# Editing a minibinder against a gammaproteobacterial acyltransferase

We start with a 64-residue minibinder that sits along the first strands of its target, an acyltransferase from Gammaproteobacteria. All structures and binding effects here come from computation, not from experiment.

Target: MNNKLIIGDECDLQNTSIFMDNNDGRITIGDKTSIGRSMLVSFEEYPVSIGRECMISYDVEIRNTDSHAIYSSKTHERVNLGRPVVISDRVWMGCGSMVLKGSKVGMNSIIGAKSIVSGKIPDSCVAVGNPAKPIKNDVCWEKELF

Starting binder: MLFKIEKYPGSLIIKVGDKEFEIILEDDDDTDFVEEVTATDKSITIKFKNKNKKSEIIIFFGLN

The two are predicted to dock like this:
């Protein structure tokens, strides 16, 4: 069993906690991405991909799994398999936000503080809430306040 | 938890039981390197340099 954590060039990862317990799991972090004090949870064999030039603030949680199995009481089949997570390039994840299994955050988008992503977020928008929904479109962001 | 750690200039291989974890620092000019690896019975802390950036990650294996 071979699990991979791949970290791109010029990343700035500060006290990032990574929980891994996979058979052939994969976490990829693209070039020039910054991550504050935040948590990545990668159980099961579904990839977690974070793009280039992202700004992931602090107390963010990104997970491909529910961490524990749920079974049907009638069929005994597992009903909550893991699912991949994709955070595209130049995404800004606000502090305290969360990305749940199976989600995709489109490029250039901003997820508001304390928001929970549980589906697809379009490109170039601001999304907030639980579940997070777009509230502004056609936006961009910069790290500098100039 | 027993860890076997193999350290290379731009990567680490961590073996825990029958599982293997490869930590790869992608670097076009071979300037990245792992500065420090420390371990507890539940986690491994990695400090590394990626050009002029210093990073620190903490990896927990199998526990949430």

Two binder strands make most of the contact through backbone hydrogen bonds. Strand 3 pairs with the target from Met1 to Ile7, and strand 6 pairs with it from Leu13 to Met20. Between those target segments runs a loop carrying the acidic Asp9, Glu10 and Asp12. We compare each candidate with the reference, the best design up to that point.

1. We begin with Phe60→Lys, and predicted affinity falls sharply. The binder's phenylalanine lies against target Phe19 while its backbone pairs with Ile18 and Met20. With lysine, no reliable bound arrangement emerges, perhaps because a flexible, charged chain cannot replace the ring's flat, nonpolar surface.

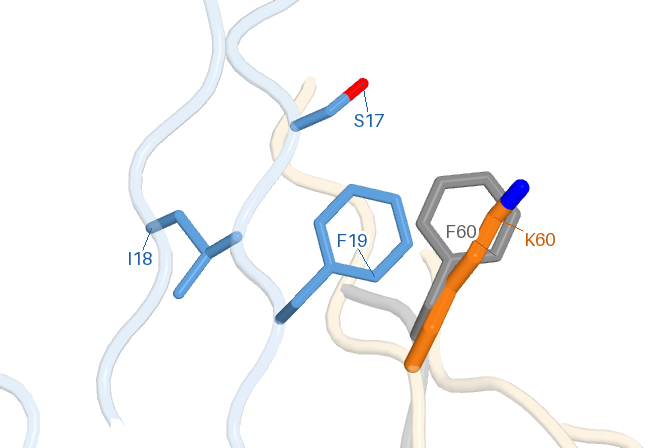
Phe60→Lys beside target Ser17, Ile18 and Phe19, with the old side chain gray, the new one orange and the target's residues blue. Here and below, any dashes link polar atoms that lie close in one sampled model; a bond that most other predictions lack is treated as absent in the text.

2. Ile57→Val, also on strand 6, leaves the modelled interaction essentially unchanged. Valine is one carbon shorter but still reaches target Leu13 and Ile18, so that carbon seems dispensable. The reference keeps isoleucine.

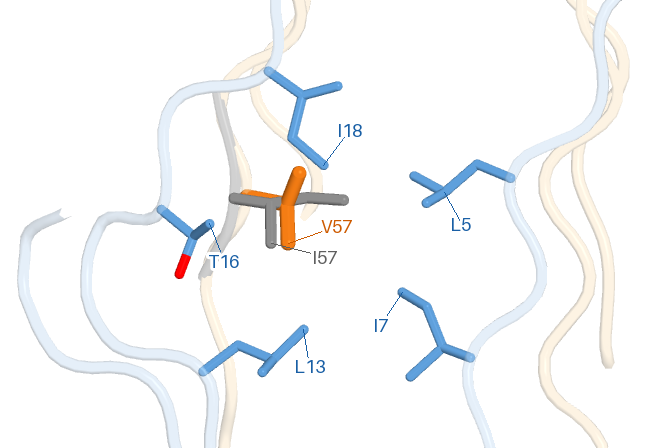
Ile57→Val among target Leu5, Ile7, Leu13, Thr16 and Ile18.

3. Together, Lys51→Glu and Glu56→Gln are predicted to destabilize the complex greatly. The binder's Lys51 rests on the acidic loop and forms a salt bridge with target Asp9, whereas glutamate makes no lasting contact. Gln56 keeps the strand pairing and adds a hydrogen bond to target Asn15. Charge reversal beside the loop is the likelier culprit, though the edits are not tested separately.

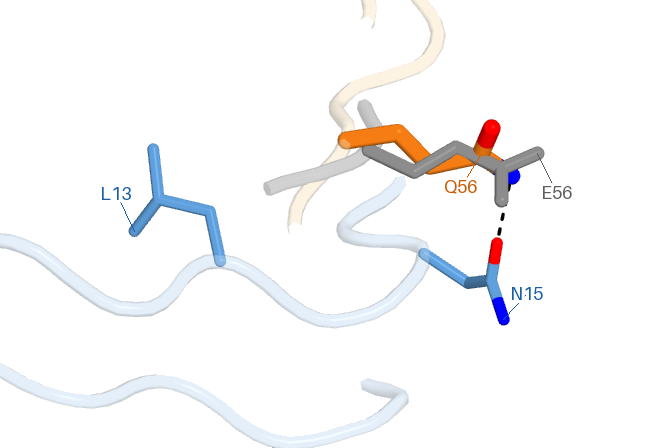
Glu56→Gln with target Leu13 and Asn15.

4. With Ile24→Gln and Ile58→Met, the modelled interaction gets much weaker. Both positions keep their backbone bonds, and Gln24 still touches target Ile6, but the binder's Glu20 loses its bonds to target Met1 and Asn3. Each edit removes a side chain branched at the β-carbon, a shape that favors strands, so the paired edges may be less well supported.

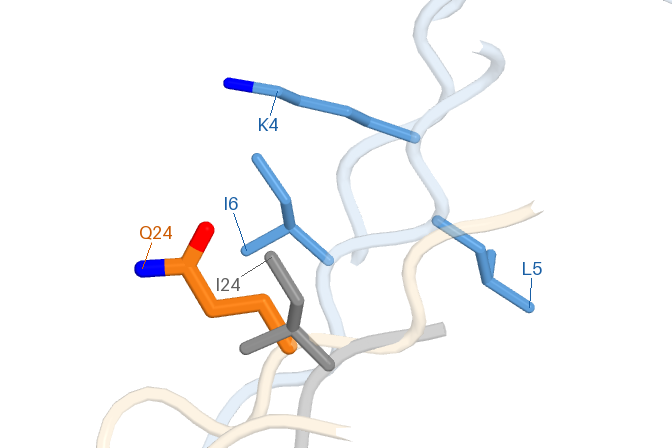
Ile24→Gln with target Lys4, Leu5 and Ile6.

5. Next come Glu26→Pro and Asn64→Gln, and predicted affinity rises. In the loop after strand 3, proline gives up a backbone bond to target Ile7 and nestles against Ile7, Gly8 and Asp9. The edit removes a negative charge near the binder's own Asp31, and binder Asp27 and Asp32 no longer crowd target Asp9. Gln64 makes no persistent contact, so reduced repulsion is a plausible explanation, although neither edit is isolated. Both enter the reference.

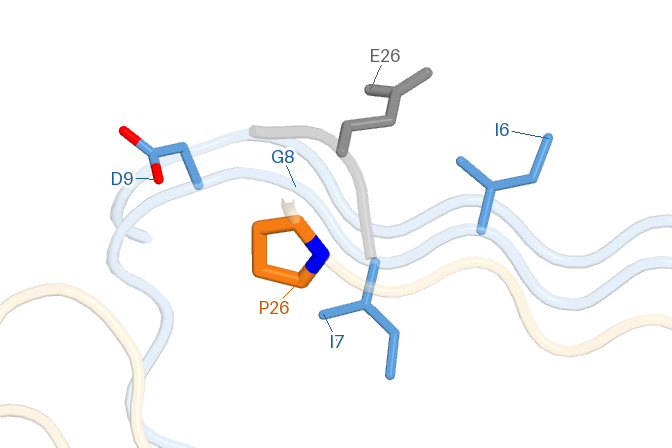
Glu26→Pro beside target Ile6, Ile7, Gly8 and Asp9.

6. Asp18→Gly with Phe48→Arg brings a steep fall in predicted affinity. Binder position 18 only grazes target Met1, before and after. On strand 5, Phe48 covers target Ile7, while arginine loses that contact and merely brushes Cys11. Putting a charge on a hydrophobic patch probably hurts, and glycine may also loosen its loop.

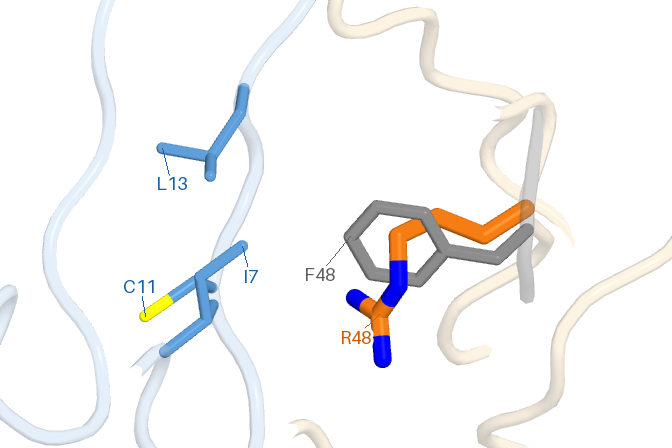
Phe48→Arg near target Ile7, Cys11 and Leu13.

7. The single edit Asn50→Ser makes the modelled interaction stronger. This strand 5 asparagine hydrogen-bonds to target Asp9 and to the backbone of Glu10, and serine keeps only the latter bond. The contacts alone do not explain the gain, though a smaller side chain may fit the loop more comfortably. Ser50 joins the reference.

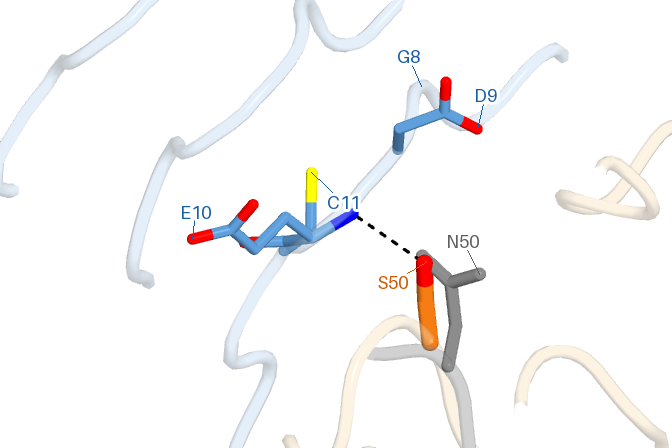
Asn50→Ser at the target loop of Gly8, Asp9, Glu10 and Cys11.

8. Ile59→Leu and Gly62→Arg, both on strand 6, are predicted to stabilize the complex. Leucine settles against target Ile18, which isoleucine only skims. Arginine retains glycine's backbone pairing with target Met20, and it also reaches Phe43 and hydrogen-bonds to the backbone of Ser67. Either edit could contribute, and the new reference carries both.

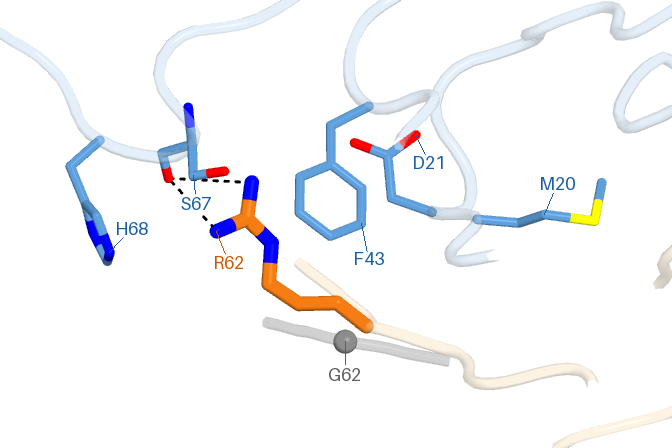
Gly62→Arg with target Met20, Asp21, Phe43, Ser67 and His68.

9. When we try Ile23→Val and Arg62→Asp, predicted affinity falls. Valine on strand 3 preserves the contact with target Leu5. Aspartate loses arginine's links to target Met20, Phe43 and Ser67 and puts a negative charge near Asp21. That points toward position 62 without clearing the valine.

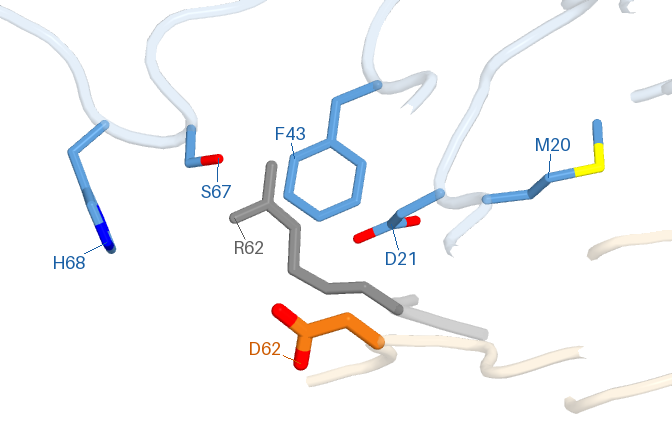
Arg62→Asp with target Met20, Asp21, Phe43, Ser67 and His68.

10. The modelled interaction gets weaker with Ile13→Trp and Ile57→Leu. Binder position 13, on strand 2, has no regular target contact in either form. Leu57 keeps target Leu13 but trades Ile18 for Ile7 and Thr16, and the binder's Arg62 loses its pairing with Met20. Since valine is tolerated at 57, β-branching may matter there, but the bulky tryptophan could instead disturb the binder's fold.

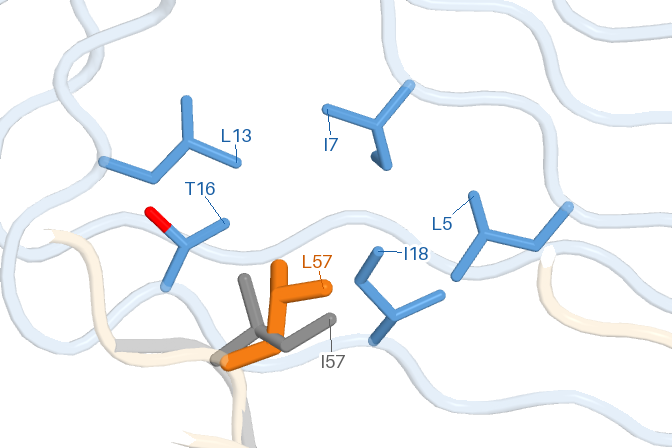
Ile57→Leu among target Leu5, Ile7, Leu13, Thr16 and Ile18.

11. On strand 3, Lys19→Arg and Phe21→Leu weaken the modelled interaction considerably. Arginine leaves target Asn22 for Met1 and a salt bridge with Asp21. Phenylalanine spans target Asn3, Met20, Asp21 and Asn22, whereas leucine drops the last two and picks up Lys4. The binder's Arg62 also loses its bonds to Met20 and Ser67, so the ring may help hold this end of the interface together.

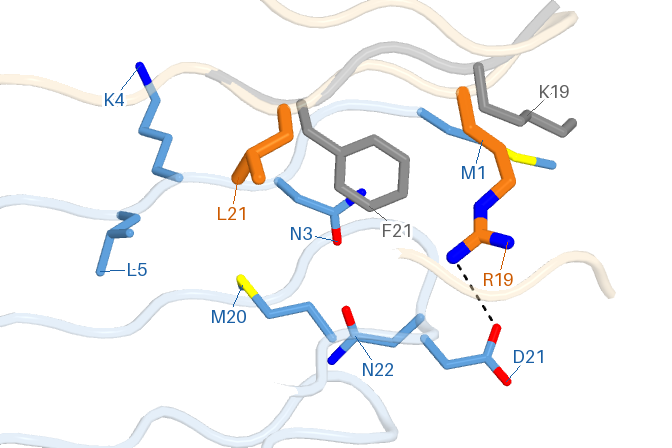
Phe21→Leu and Lys19→Arg with target Met1, Asn3, Lys4, Leu5, Met20, Asp21 and Asn22.

12. Ile23→Lys with Leu25→Ile is predicted to destabilize the complex severely, leaving no dependable binding geometry. In the reference, Ile23 leans on target Leu5 and Leu25 lightly touches Ile7. The edit at 25 is chemically mild, so a charge forced against Leu5 is the more likely cause.

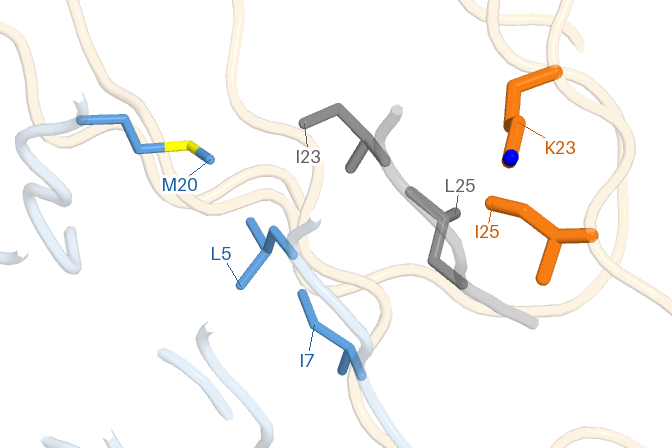
Ile23→Lys and Leu25→Ile, laid onto the earlier design's pose, with target Leu5, Ile7 and Met20.

13. With Ser50→Ala, predicted affinity drops a long way. Alanine lacks the hydroxyl, and the hydrogen bond to the backbone of target Glu10 gives way to a faint touch. Asparagine and serine both make that bond, which suggests that small size helps only if the bond survives.

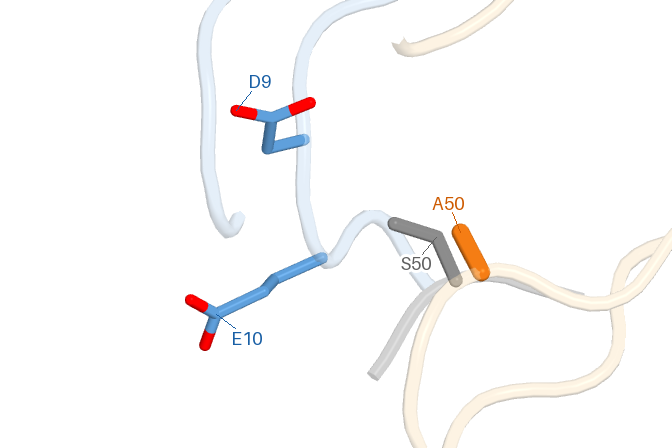
Ser50→Ala beside target Asp9 and Glu10.

14. Phe60→Glu makes the modelled interaction far weaker. The reference's ring lies across target Ser17 and Phe19, and with glutamate no trustworthy placement is found. Both charges now give the same result, so the loss of the nonpolar ring probably matters more than the sign.

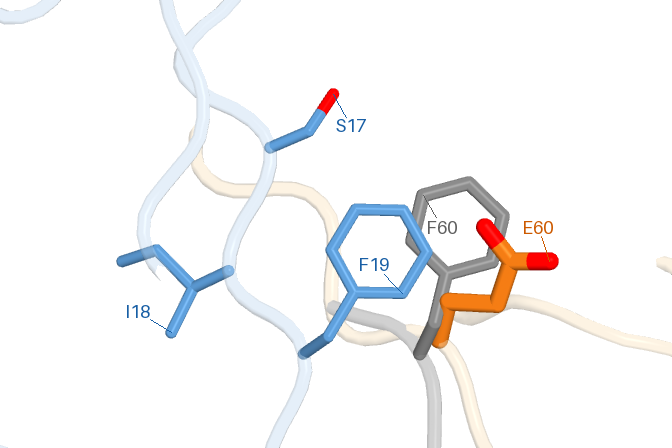
Phe60→Glu beside target Ser17, Ile18 and Phe19.

15. For Lys53→Leu, on strand 6, the fall in predicted affinity is large. Lysine stretches along target Glu10, Cys11 and Asp12, while leucine keeps Cys11 and turns toward Ile7. A new hydrophobic contact apparently cannot make up for a long, positive side chain between two acids.

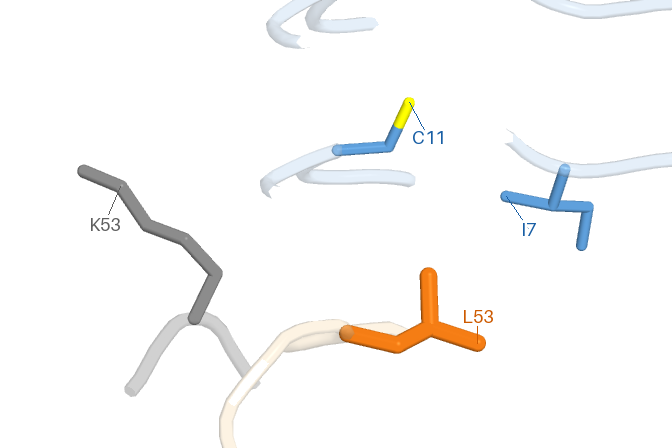
Lys53→Leu with target Ile7 and Cys11, the old binder laid onto the new pose.

16. Ile24→Asn is predicted to destabilize the complex markedly. The backbone bonds to target Leu5 and Ile7 and the contact with Ile6 all persist, so the local contacts do not account for it. As with the earlier glutamine, a polar side chain may cover Ile6 poorly and give the strand less support.

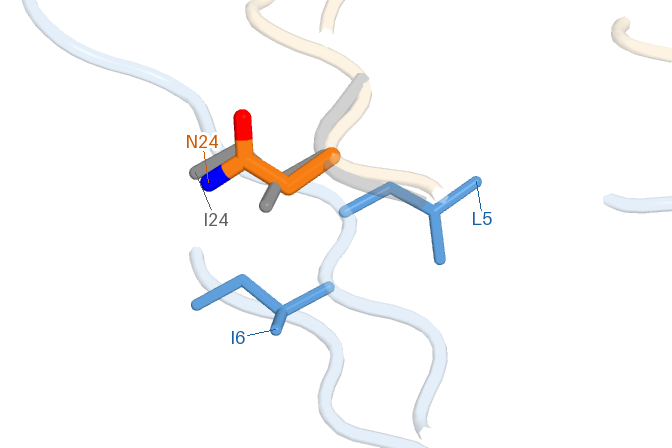
Ile24→Asn with target Leu5 and Ile6.

17. Combining Leu25→Phe and Ile58→Leu lowers predicted affinity. Phenylalanine makes fuller contact with target Ile7, and Leu58 still touches Asn15 and pairs with Thr16 and Ile18. Those contacts do not explain the decline; the added bulk at 25 or the lost β-branch at 58 might.

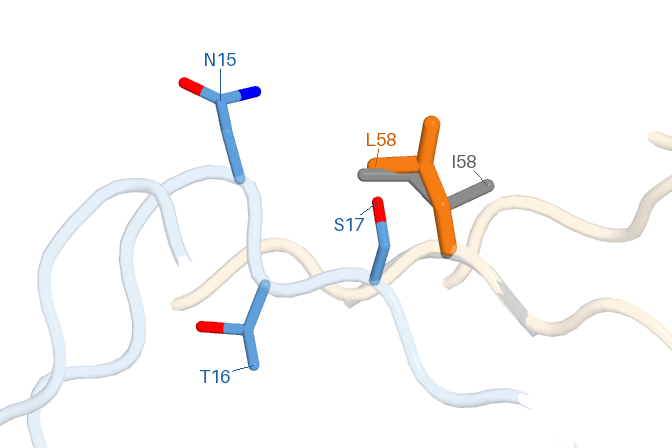
Ile58→Leu with target Asn15, Thr16 and Ser17.

18. Under Ile24→Val, predicted affinity holds about steady, and the reference stays as it is. Valine keeps the pairing with target Leu5 and Ile7 and the contact with Ile6. Glutamine and asparagine keep them too, so the difference seems to lie in being nonpolar and β-branched.

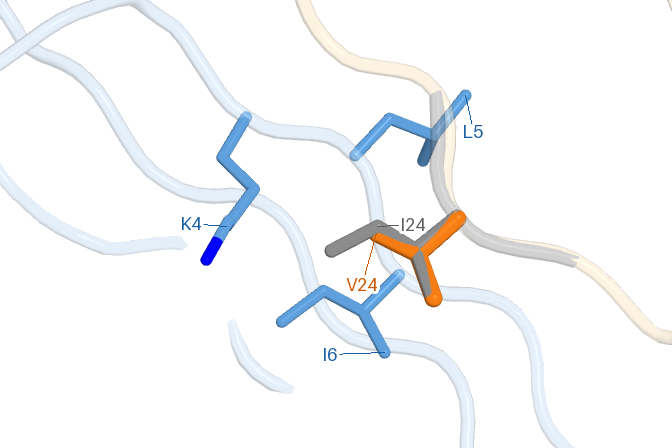
Ile24→Val with target Lys4, Leu5 and Ile6.

The best design overall is candidate 8, carrying Glu26→Pro, Asn50→Ser, Ile59→Leu, Gly62→Arg and Asn64→Gln. Its modelled interaction is much stronger than the starting design's, and its interface is predicted with confidence.

Final binder: MLFKIEKYPGSLIIKVGDKEFEIILPDDDDTDFVEEVTATDKSITIKFKSKNKKSEIILFFRLQ

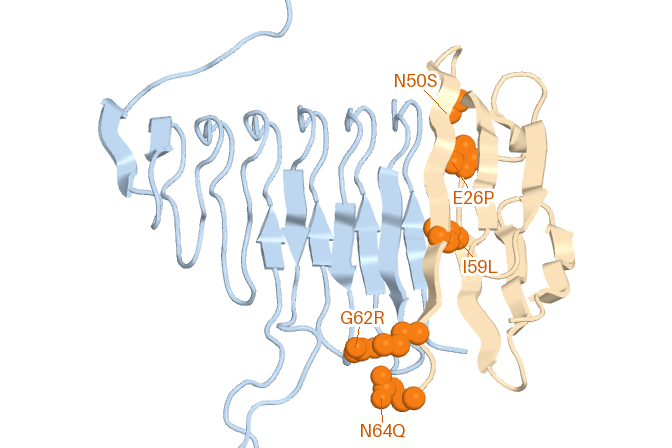
The final complex, with the target pale blue, the binder pale orange and the side chains that differ from the start as orange spheres.

So what does this target want? The predictions favor two binder strands paired with its backbone and backed by nonpolar side chains. The clearest cases are phenylalanine at binder position 60, over target Phe19, and isoleucine or valine at 24 and 57. Paired edits suggest, less firmly, keeping Phe21, Ile23, Phe48 and Ile58.

At the target's acidic loop, the predictions favor a small hydrogen-bond donor at binder position 50 and lysine at 53, probably with Lys51 and Pro26 alongside. At the far end of strand 6, they favor Leu59 together with Arg62, which reaches target Phe43 and Ser67.

They argue against charged or polar side chains on the hydrophobic contacts, against adding acids near target Asp9 or Asp21, and against giving up the binder's Ser50 hydroxyl or Lys53 for a nonpolar group.